Q: The target is glycine cleavage system H protein from Betaproteobacteria: MNHPDTLRYTDTHEWVRIEQDGSVTVGITDHAQDALGDVVFLQLPEIGQQVARSDSMAVIESVKSASDIHAPVSGTVTAVNPPVADAPEQVNKDPYGAWMFVIKPDDAGELDVLMDAARYTASIA

The starting minibinder is: SRRMTREEKLERKREQARRSMKRLAERALEEAEEMKEEGASLEEVEEVGREVAPVFQRIRRRVFPGDAEMAEVAGRILEELMRRIRQ

Predicted starting complex, target first:
Amino acid sequence: MNHPDTLRYTDTHEWVRIEQDGSVTVGITDHAQDALGDVVFLQLPEIGQQVARSDSMAVIESVKSASDIHAPVSGTVTAVNPPVADAPEQVNKDPYGAWMFVIKPDDAGELDVLMDAARYTASIA
Amino acid sequence: SRRMTREEKLERKREQARRSMKRLAERALEEAEEMKEEGASLEEVEEVGREVAPVFQRIRRRVFPGDAEMAEVAGRILEELMRRIRQ
Repeated sequence: MNHPDTLRYTDTHEWVRIEQDGSVTVGITDHAQDALGDVVFLQLPEIGQQVARSDSMAVIESVKSASDIHAPVSGTVTAVNPPVADAPEQVNKDPYGAWMFVIKPDDAGELDVLMDAARYTASIA
Repeated sequence: SRRMTREEKLERKREQARRSMKRLAERALEEAEEMKEEGASLEEVEEVGREVAPVFQRIRRRVFPGDAEMAEVAGRILEELMRRIRQ
């Protein structure tokens, strides 16, 4: 299991990369893609969409099941990644390269509750 | 920058789902053909195709509730898959 030390994590298995401009890039962890199995469909949010922390904002379907992808922070969606929706198996092949959306946070303080890699790895052990 | 209409957004989601369904069907067909080359029975090969249907149904119900066009598309892709598996 690979959980990069440079990222932050949620208890619902999203990874979060904090960008230099304060925006956050979001995907799902290696643990999450492994538990889902082969990903076949990914519905991304819309640019401009306002979300609250913990909202379901995307849907991922695998051969085994479906799951929601939750907002790690409150804010506005500023980008989505159409290539990953067009080739959703990339989520299995490279979960940390298969980013899904970017949020501009309403409140940077919400980032303080995200887990580091050590906490996340312990939580899924 | 131009905003997409609701109709354009829906059609883009439909196109994405059509591609995903076709890709899943192609993967199933490739697996079925490999199994045939290895001597698997028609029943075993058909099971690979049958496993696709619940995935299509879940996408239809969760993402496109009440969408007759997507119901028809999913049905046609599944029918073509089973036809090709059975040859």

A: Every structure here, and every verdict on whether a change strengthens, weakens or preserves binding, is computed rather than measured.

Q: Does L24Q+V55I+R58L+V63L compromise predicted binding relative to the starting binder?

A: Yes, it is predicted to. In the starting binder, Arg58 forms a salt bridge with target Glu61 and hydrogen bonds to the backbone of loop residues Ser62 and Ser65. Binder Val63 rests on target Phe41, while binder Val55 and, faintly, Leu24 meet the target's own Val63. The mutant has no reliable modelled placement. Losing the arginine's polar contacts is a plausible cause, but no change is isolated.

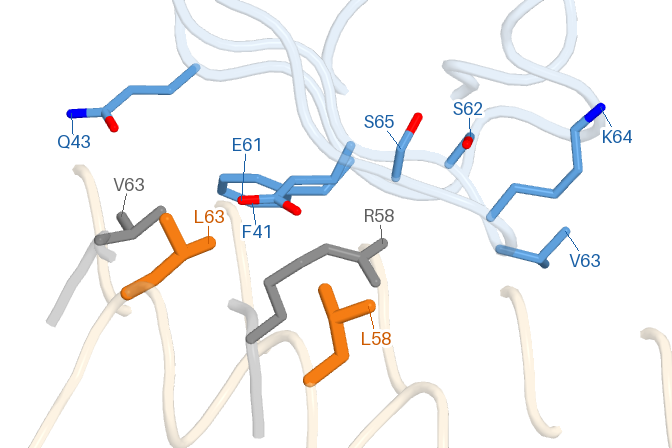
R58L and V63L near target Phe41, Glu61 and Ser65, with old side chains gray, new ones orange and target residues blue. The close-ups each come from a single predicted structure, whose polar contacts are dashed; some don't hold up in repeat predictions, and the text doesn't count them.

Q: Is the L24K mutant expected to bind less well than the incumbent, still the starting design?

A: Yes, weaker binding is predicted. Leu24, on the binder's first helix, grazes target Val40 and Val63. The mutant's position on the target is uncertain, but a charged amine probably sits poorly beside these nonpolar side chains.

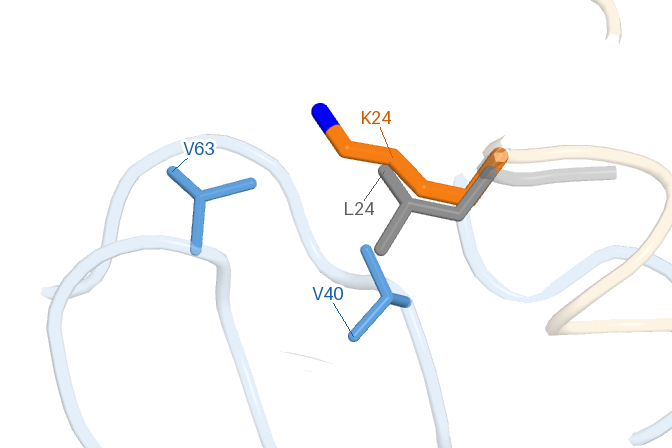
L24K beside target Val40 and Val63.

Q: Is the R19Y mutant predicted to bind less or more avidly than the incumbent?

A: Less avidly, by prediction. Arg19, also on the first helix, pairs with target Asp86. No dependable complex emerges with tyrosine, which lacks the positive charge, suggesting that this salt bridge matters.

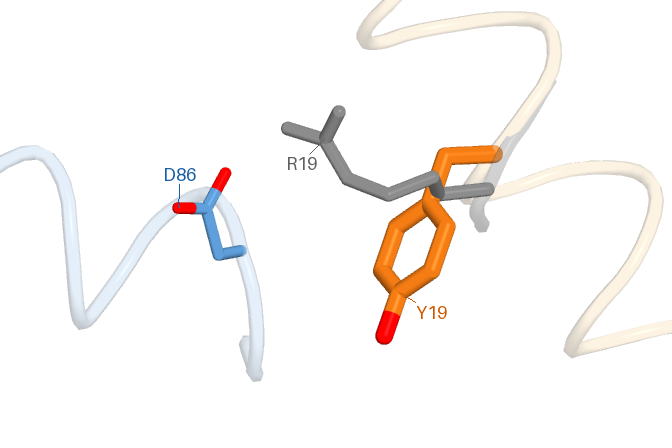
R19Y beside target Asp86.

Q: Say we put S20W+R27N+V55I+I59M into the binder. Gain, loss or no real change?

A: A large predicted loss. Binder Ser20 and Ile59 both lie against target Phe41, and the serine also hydrogen bonds to the backbone of target Val40. Binder Arg27 pairs with target Asp38, and binder Val55 meets target Val63. The mutant cannot be placed with confidence. Tryptophan may be too bulky for the serine's spot, though the other changes could share the blame.

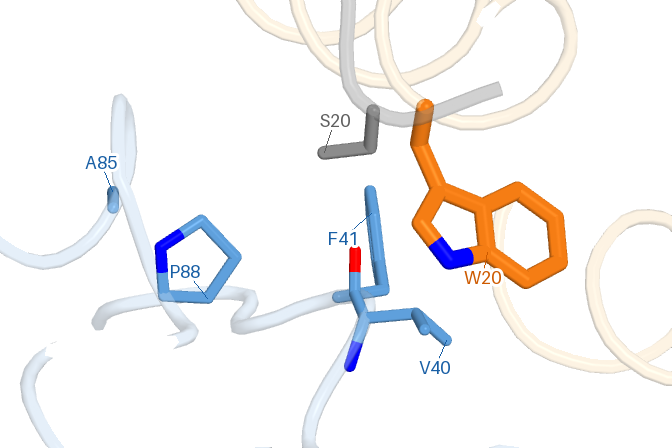
S20W among target Val40, Phe41, Ala85 and Pro88.

Q: Does K9T compromise modelled binding relative to the incumbent?

A: No, it roughly matches it in the predictions. Binder Lys9 makes a salt bridge with Glu46 in a target loop, whereas threonine simply touches that residue. Elsewhere, binder Val63 gains contact with target Gln43, and hydrogen bonds to the target backbone at Val40 and Ser65 disappear. The bridge seems dispensable, but a tie leaves the incumbent in place.

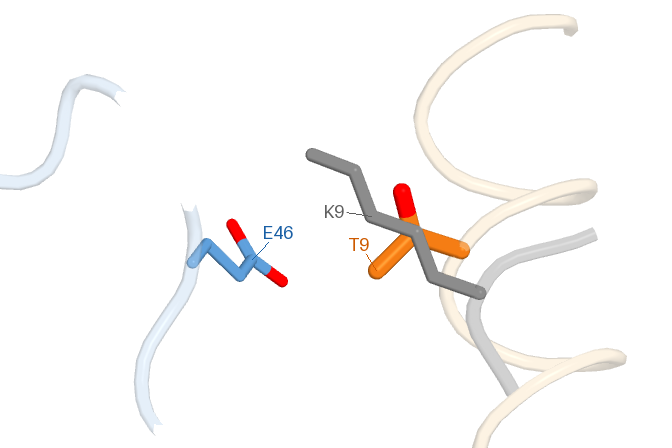
K9T beside target Glu46.

Q: Would the Q16R mutant be expected to bind less well?

A: No, comparable binding is expected. Gln16, on the binder's first helix, touches target Phe41 and Ala85 and hydrogen bonds to the Leu42 backbone. Arginine keeps the Ala85 contact and trades the rest for a salt bridge with target Asp86. The exchange appears to balance out, and it is not kept.

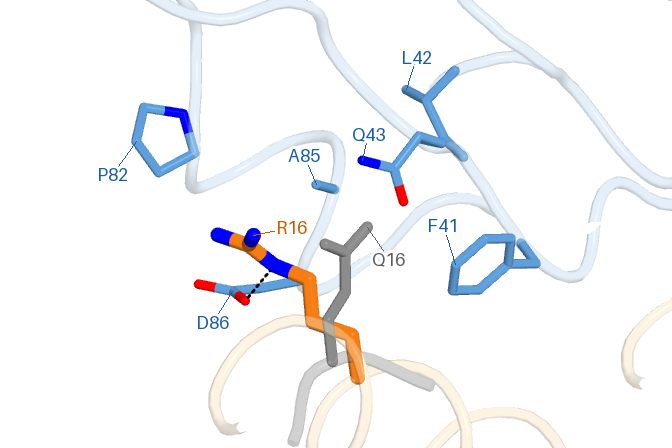
Q16R among target Phe41, Leu42, Ala85 and Asp86.

Q: Can you tell me whether the K9R mutant is predicted to bind less or more avidly?

A: About equally avidly, as modelled. Arginine reproduces the lysine's contact and salt bridge with target Glu46, as one long, positive side chain often can for another. The binder retains Lys9.

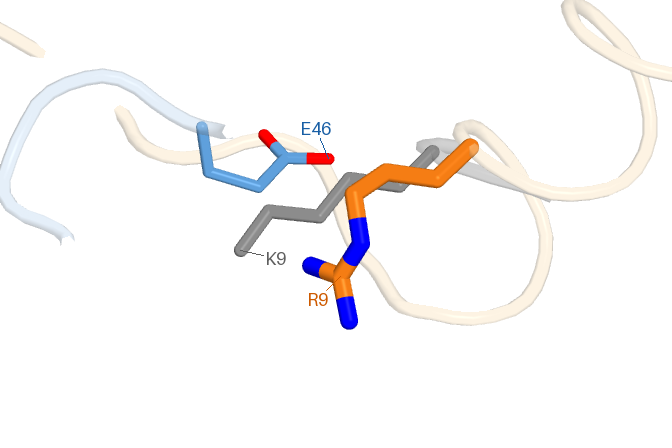
K9R beside target Glu46.

Q: Say we engineered K13R into the binder. Gain, loss or no real change?

A: No real change is predicted. Either side chain leans from the first helix against target Gln43, and arginine adds no new interaction. The starting design remains the incumbent.

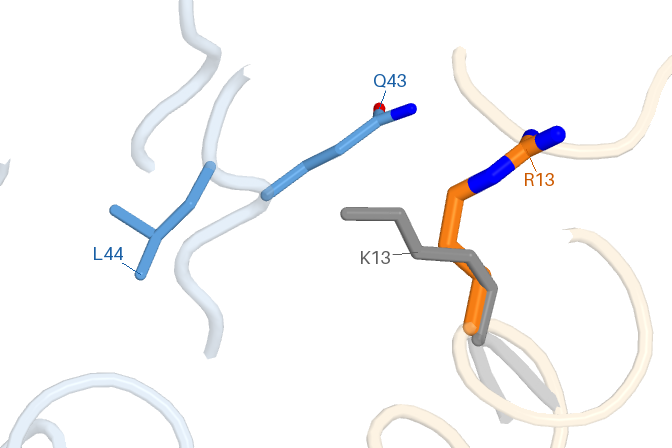
K13R near target Gln43 and Leu44.

Q: Does R19K+R23K+R58P+I59R compromise computed binding?

A: Yes, severely, according to the prediction. Binder Arg19, Arg23 and Arg58 pair with target Asp86, Glu89 and Glu61 respectively, and binder Ile59 lies against target Phe41 and Glu61. With no trustworthy structure of the mutant complex, the causes are conjecture: proline may disrupt the second helix, and Arg59 would bring a charge to a largely nonpolar contact.

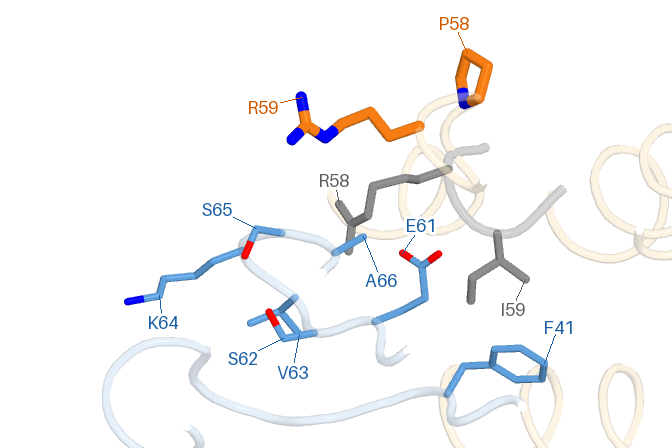
R58P and I59R laid onto the earlier design's pose, near target Phe41, Glu61 and Ser65.

Q: Is the E33R+P54D+V55I+M82F mutant expected to bind less well than the incumbent?

A: No, better binding is predicted, and this mutant becomes the incumbent. On the second helix, Val55 touches target Val63, whereas Ile55 meets target Val40. Binder positions 33, 54 and 82 make no lasting target contact before or after. Binder Val63 gains contacts with target Gln43 and Val59, while the salt bridge to target Asp38 and the hydrogen bonds to the Val40 and Ser65 backbone are lost. Better nonpolar packing may explain the gain, or a steadier helix without proline, but no single change can take the credit.

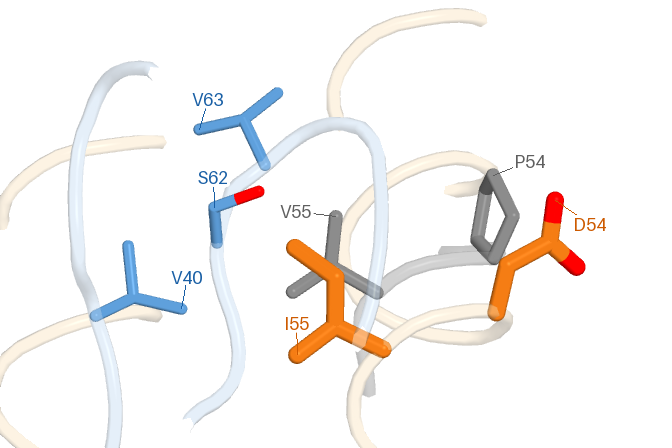
V55I and P54D near target Val40, Ser62 and Val63.

Q: Is the R58E mutant predicted to bind less or more avidly than this new incumbent?

A: Far less avidly, the prediction says. Binder Arg58 pairs with target Glu61, hydrogen bonds to the Ser62 backbone and rests against Ser65. The mutant finds no convincing bound arrangement. Glutamate cannot donate that hydrogen bond and would probably repel Glu61, so arginine stays.

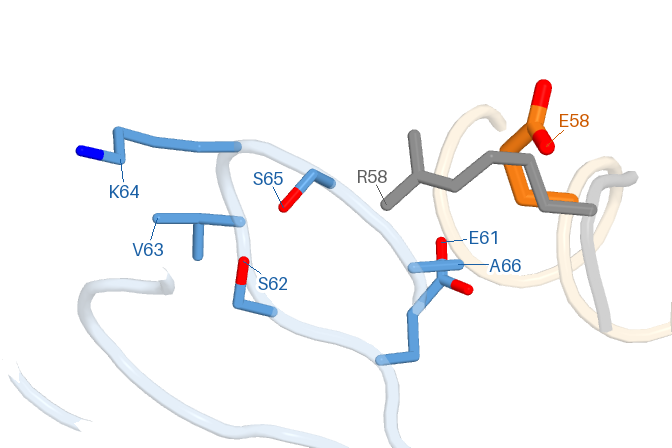
R58E beside target Glu61, Ser62 and Ser65.

Q: Suppose the binder carries Q16Y. Gain, loss or no real change?

A: A predicted loss. The incumbent's Gln16 hydrogen bonds to the backbone of target Leu42, while tyrosine only brushes target Gln43 and Pro82. Its long, rigid side chain seems unable to make that bond and, unlike arginine, offers no salt bridge in return.

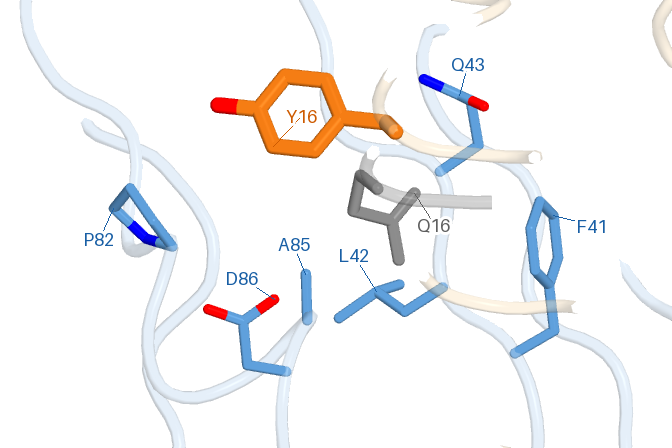
Q16Y among target Leu42, Gln43 and Pro82.

Q: Does R19Y+L24A+I55N+R62K compromise predicted binding relative to the incumbent?

A: Yes, computed binding is weaker. Binder Leu24 and Ile55 both contact target Val40, binder Arg19 pairs with target Asp86, and binder Arg62 bridges target Glu61 and Asp68. The mutant's contacts cannot be read reliably. R19Y is already unfavorable alone in the starting design, and alanine and asparagine probably cover Val40 poorly. The lysine's own effect is unknown.

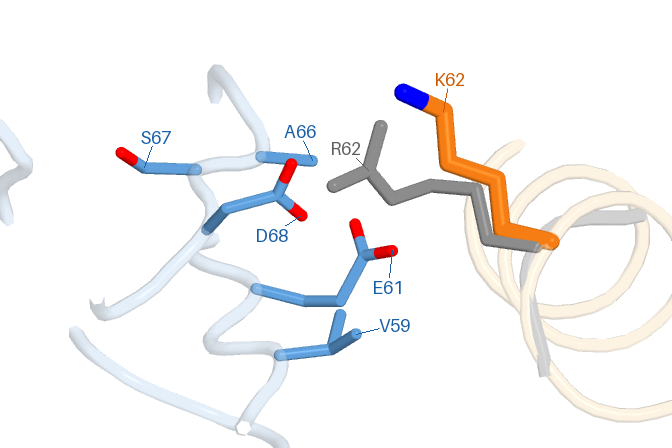
R62K laid onto the earlier design's pose, near target Glu61, Ala66 and Asp68.

Q: Would the L24I mutant be expected to bind less well?

A: No, better binding is expected, and the change joins the incumbent. Leucine and isoleucine both sit against target Val40. Elsewhere, binder Arg62 gains contact with target Val59 and gives up its salt bridge with Glu61. Isoleucine stays nonpolar but branches nearer the backbone, which may fit better, though the contacts do not clearly explain the gain.

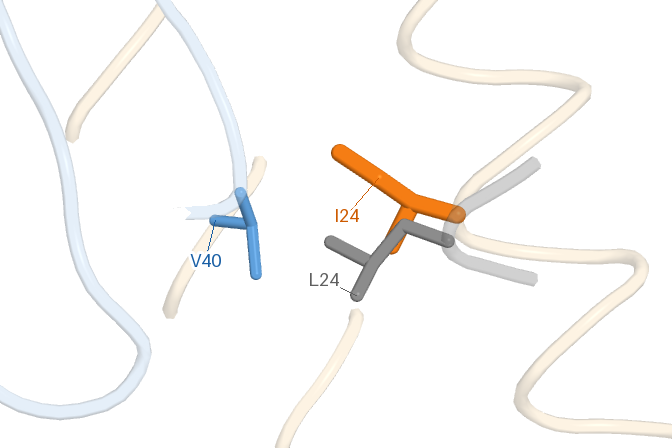
L24I beside target Val40.

Q: Is the A17L mutant modelled as a less or more avid binder than that incumbent?

A: It is predicted to be far less avid. Binder Ala17 faces target Phe41, and leucine still touches that ring. On the second helix, however, Ile55 loses target Val40 and binder Val63 loses target Val59. The larger side chain probably acts as a wedge, holding the surfaces apart, so alanine stays.

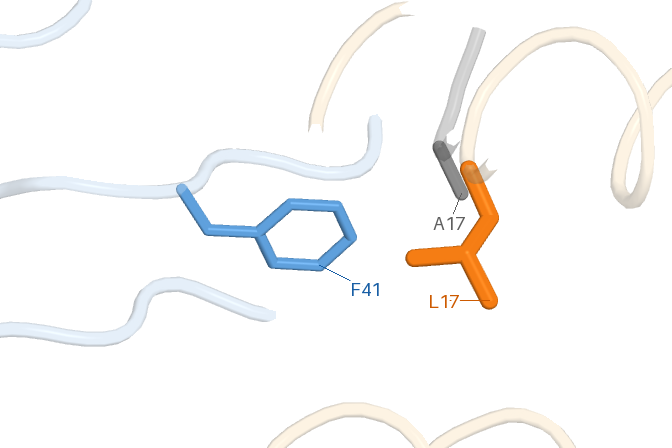
A17L beside target Phe41.

Q: Say we introduce Q16H. Gain, loss or no real change?

A: A large predicted gain, making this the incumbent. Before the change, binder Gln16 only skims target Leu42, Gln43 and Ala85. Histidine settles against target Phe41 and Ala85 and hydrogen bonds to the Leu42 backbone, recovering the contacts glutamine has in the starting design. Its compact polar ring may hold that geometry better than flexible glutamine while fitting where tyrosine does not.

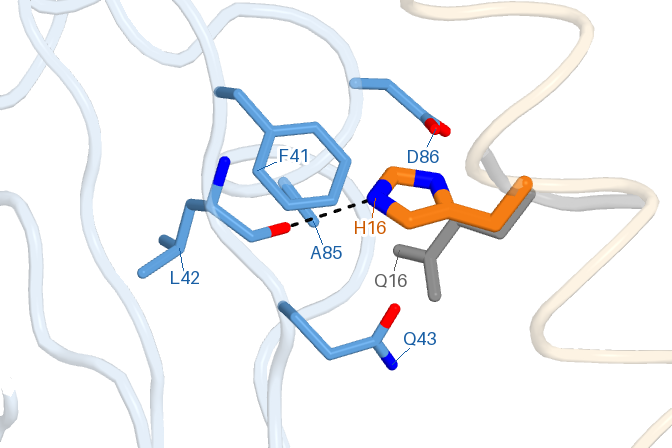
Q16H among target Phe41, Leu42 and Ala85.

Q: Does R12K+H16M+R58K+R62P compromise modelled binding relative to the incumbent?

A: Yes, the predicted loss is large. Binder Arg12, Arg58 and Arg62 pair with target Glu46, Glu61 and Asp68 respectively, and His16 bonds to the backbone of target Leu42. How the mutant would sit is unresolved. Methionine cannot replace histidine's hydrogen bond, and proline removes a charge and may distort the helix, but their effects cannot be separated from those of the lysines.

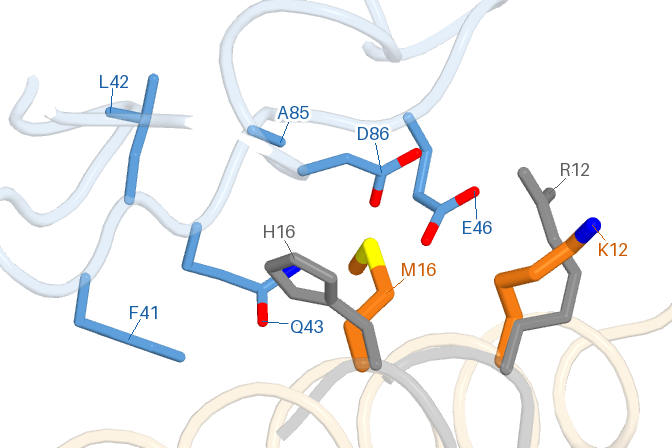
H16M and R12K laid onto the earlier design's pose, near target Phe41, Leu42, Glu46 and Ala85.

Q: Which design comes out best overall?

A: The one carrying Q16H+L24I+E33R+P54D+V55I+M82F. It is predicted to bind far better than the start, with a confidently modelled interface.

Its sequence is: SRRMTREEKLERKREHARRSMKRIAERALEEAREMKEEGASLEEVEEVGREVADIFQRIRRRVFPGDAEMAEVAGRILEELFRRIRQ

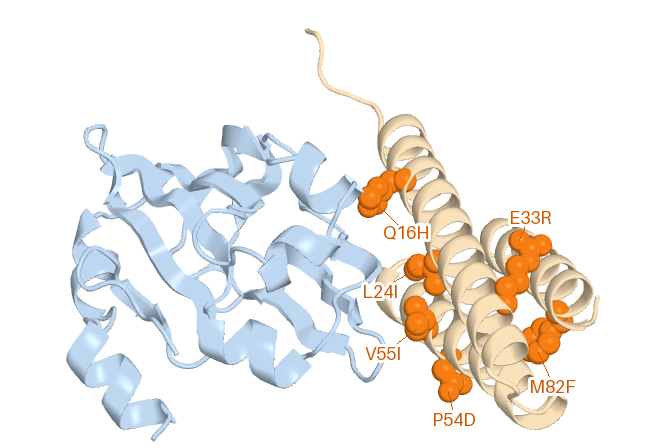
The whole final complex, with the target pale blue, the binder pale orange and side chains that differ from the start as orange spheres.

Q: What does this target want from a binder?

A: The predictions favor two helices fitted closely over target Val40, Phe41 and Val59. In the binder, that means nonpolar side chains at Ile24, Ile55, Ile59 and Val63, a small residue at 17 and probably at 20, and histidine at 16 to combine packing with a hydrogen bond to the backbone of target Leu42.

Around this patch, they favor positive charges facing the target's acidic residues. The evidence is clearest for binder Arg58 opposite Glu61 and Arg19 opposite Asp86. Binder Arg62 pairs with target Asp68 but is never changed alone. Binder position 9 tolerates threonine or arginine, and 13 tolerates arginine.

The predictions disfavor glutamate at binder position 58, lysine at 24, tyrosine at 16 or 19, and extra bulk at 17. Proline at 58 or 62 also looks risky, although it appears only alongside other changes.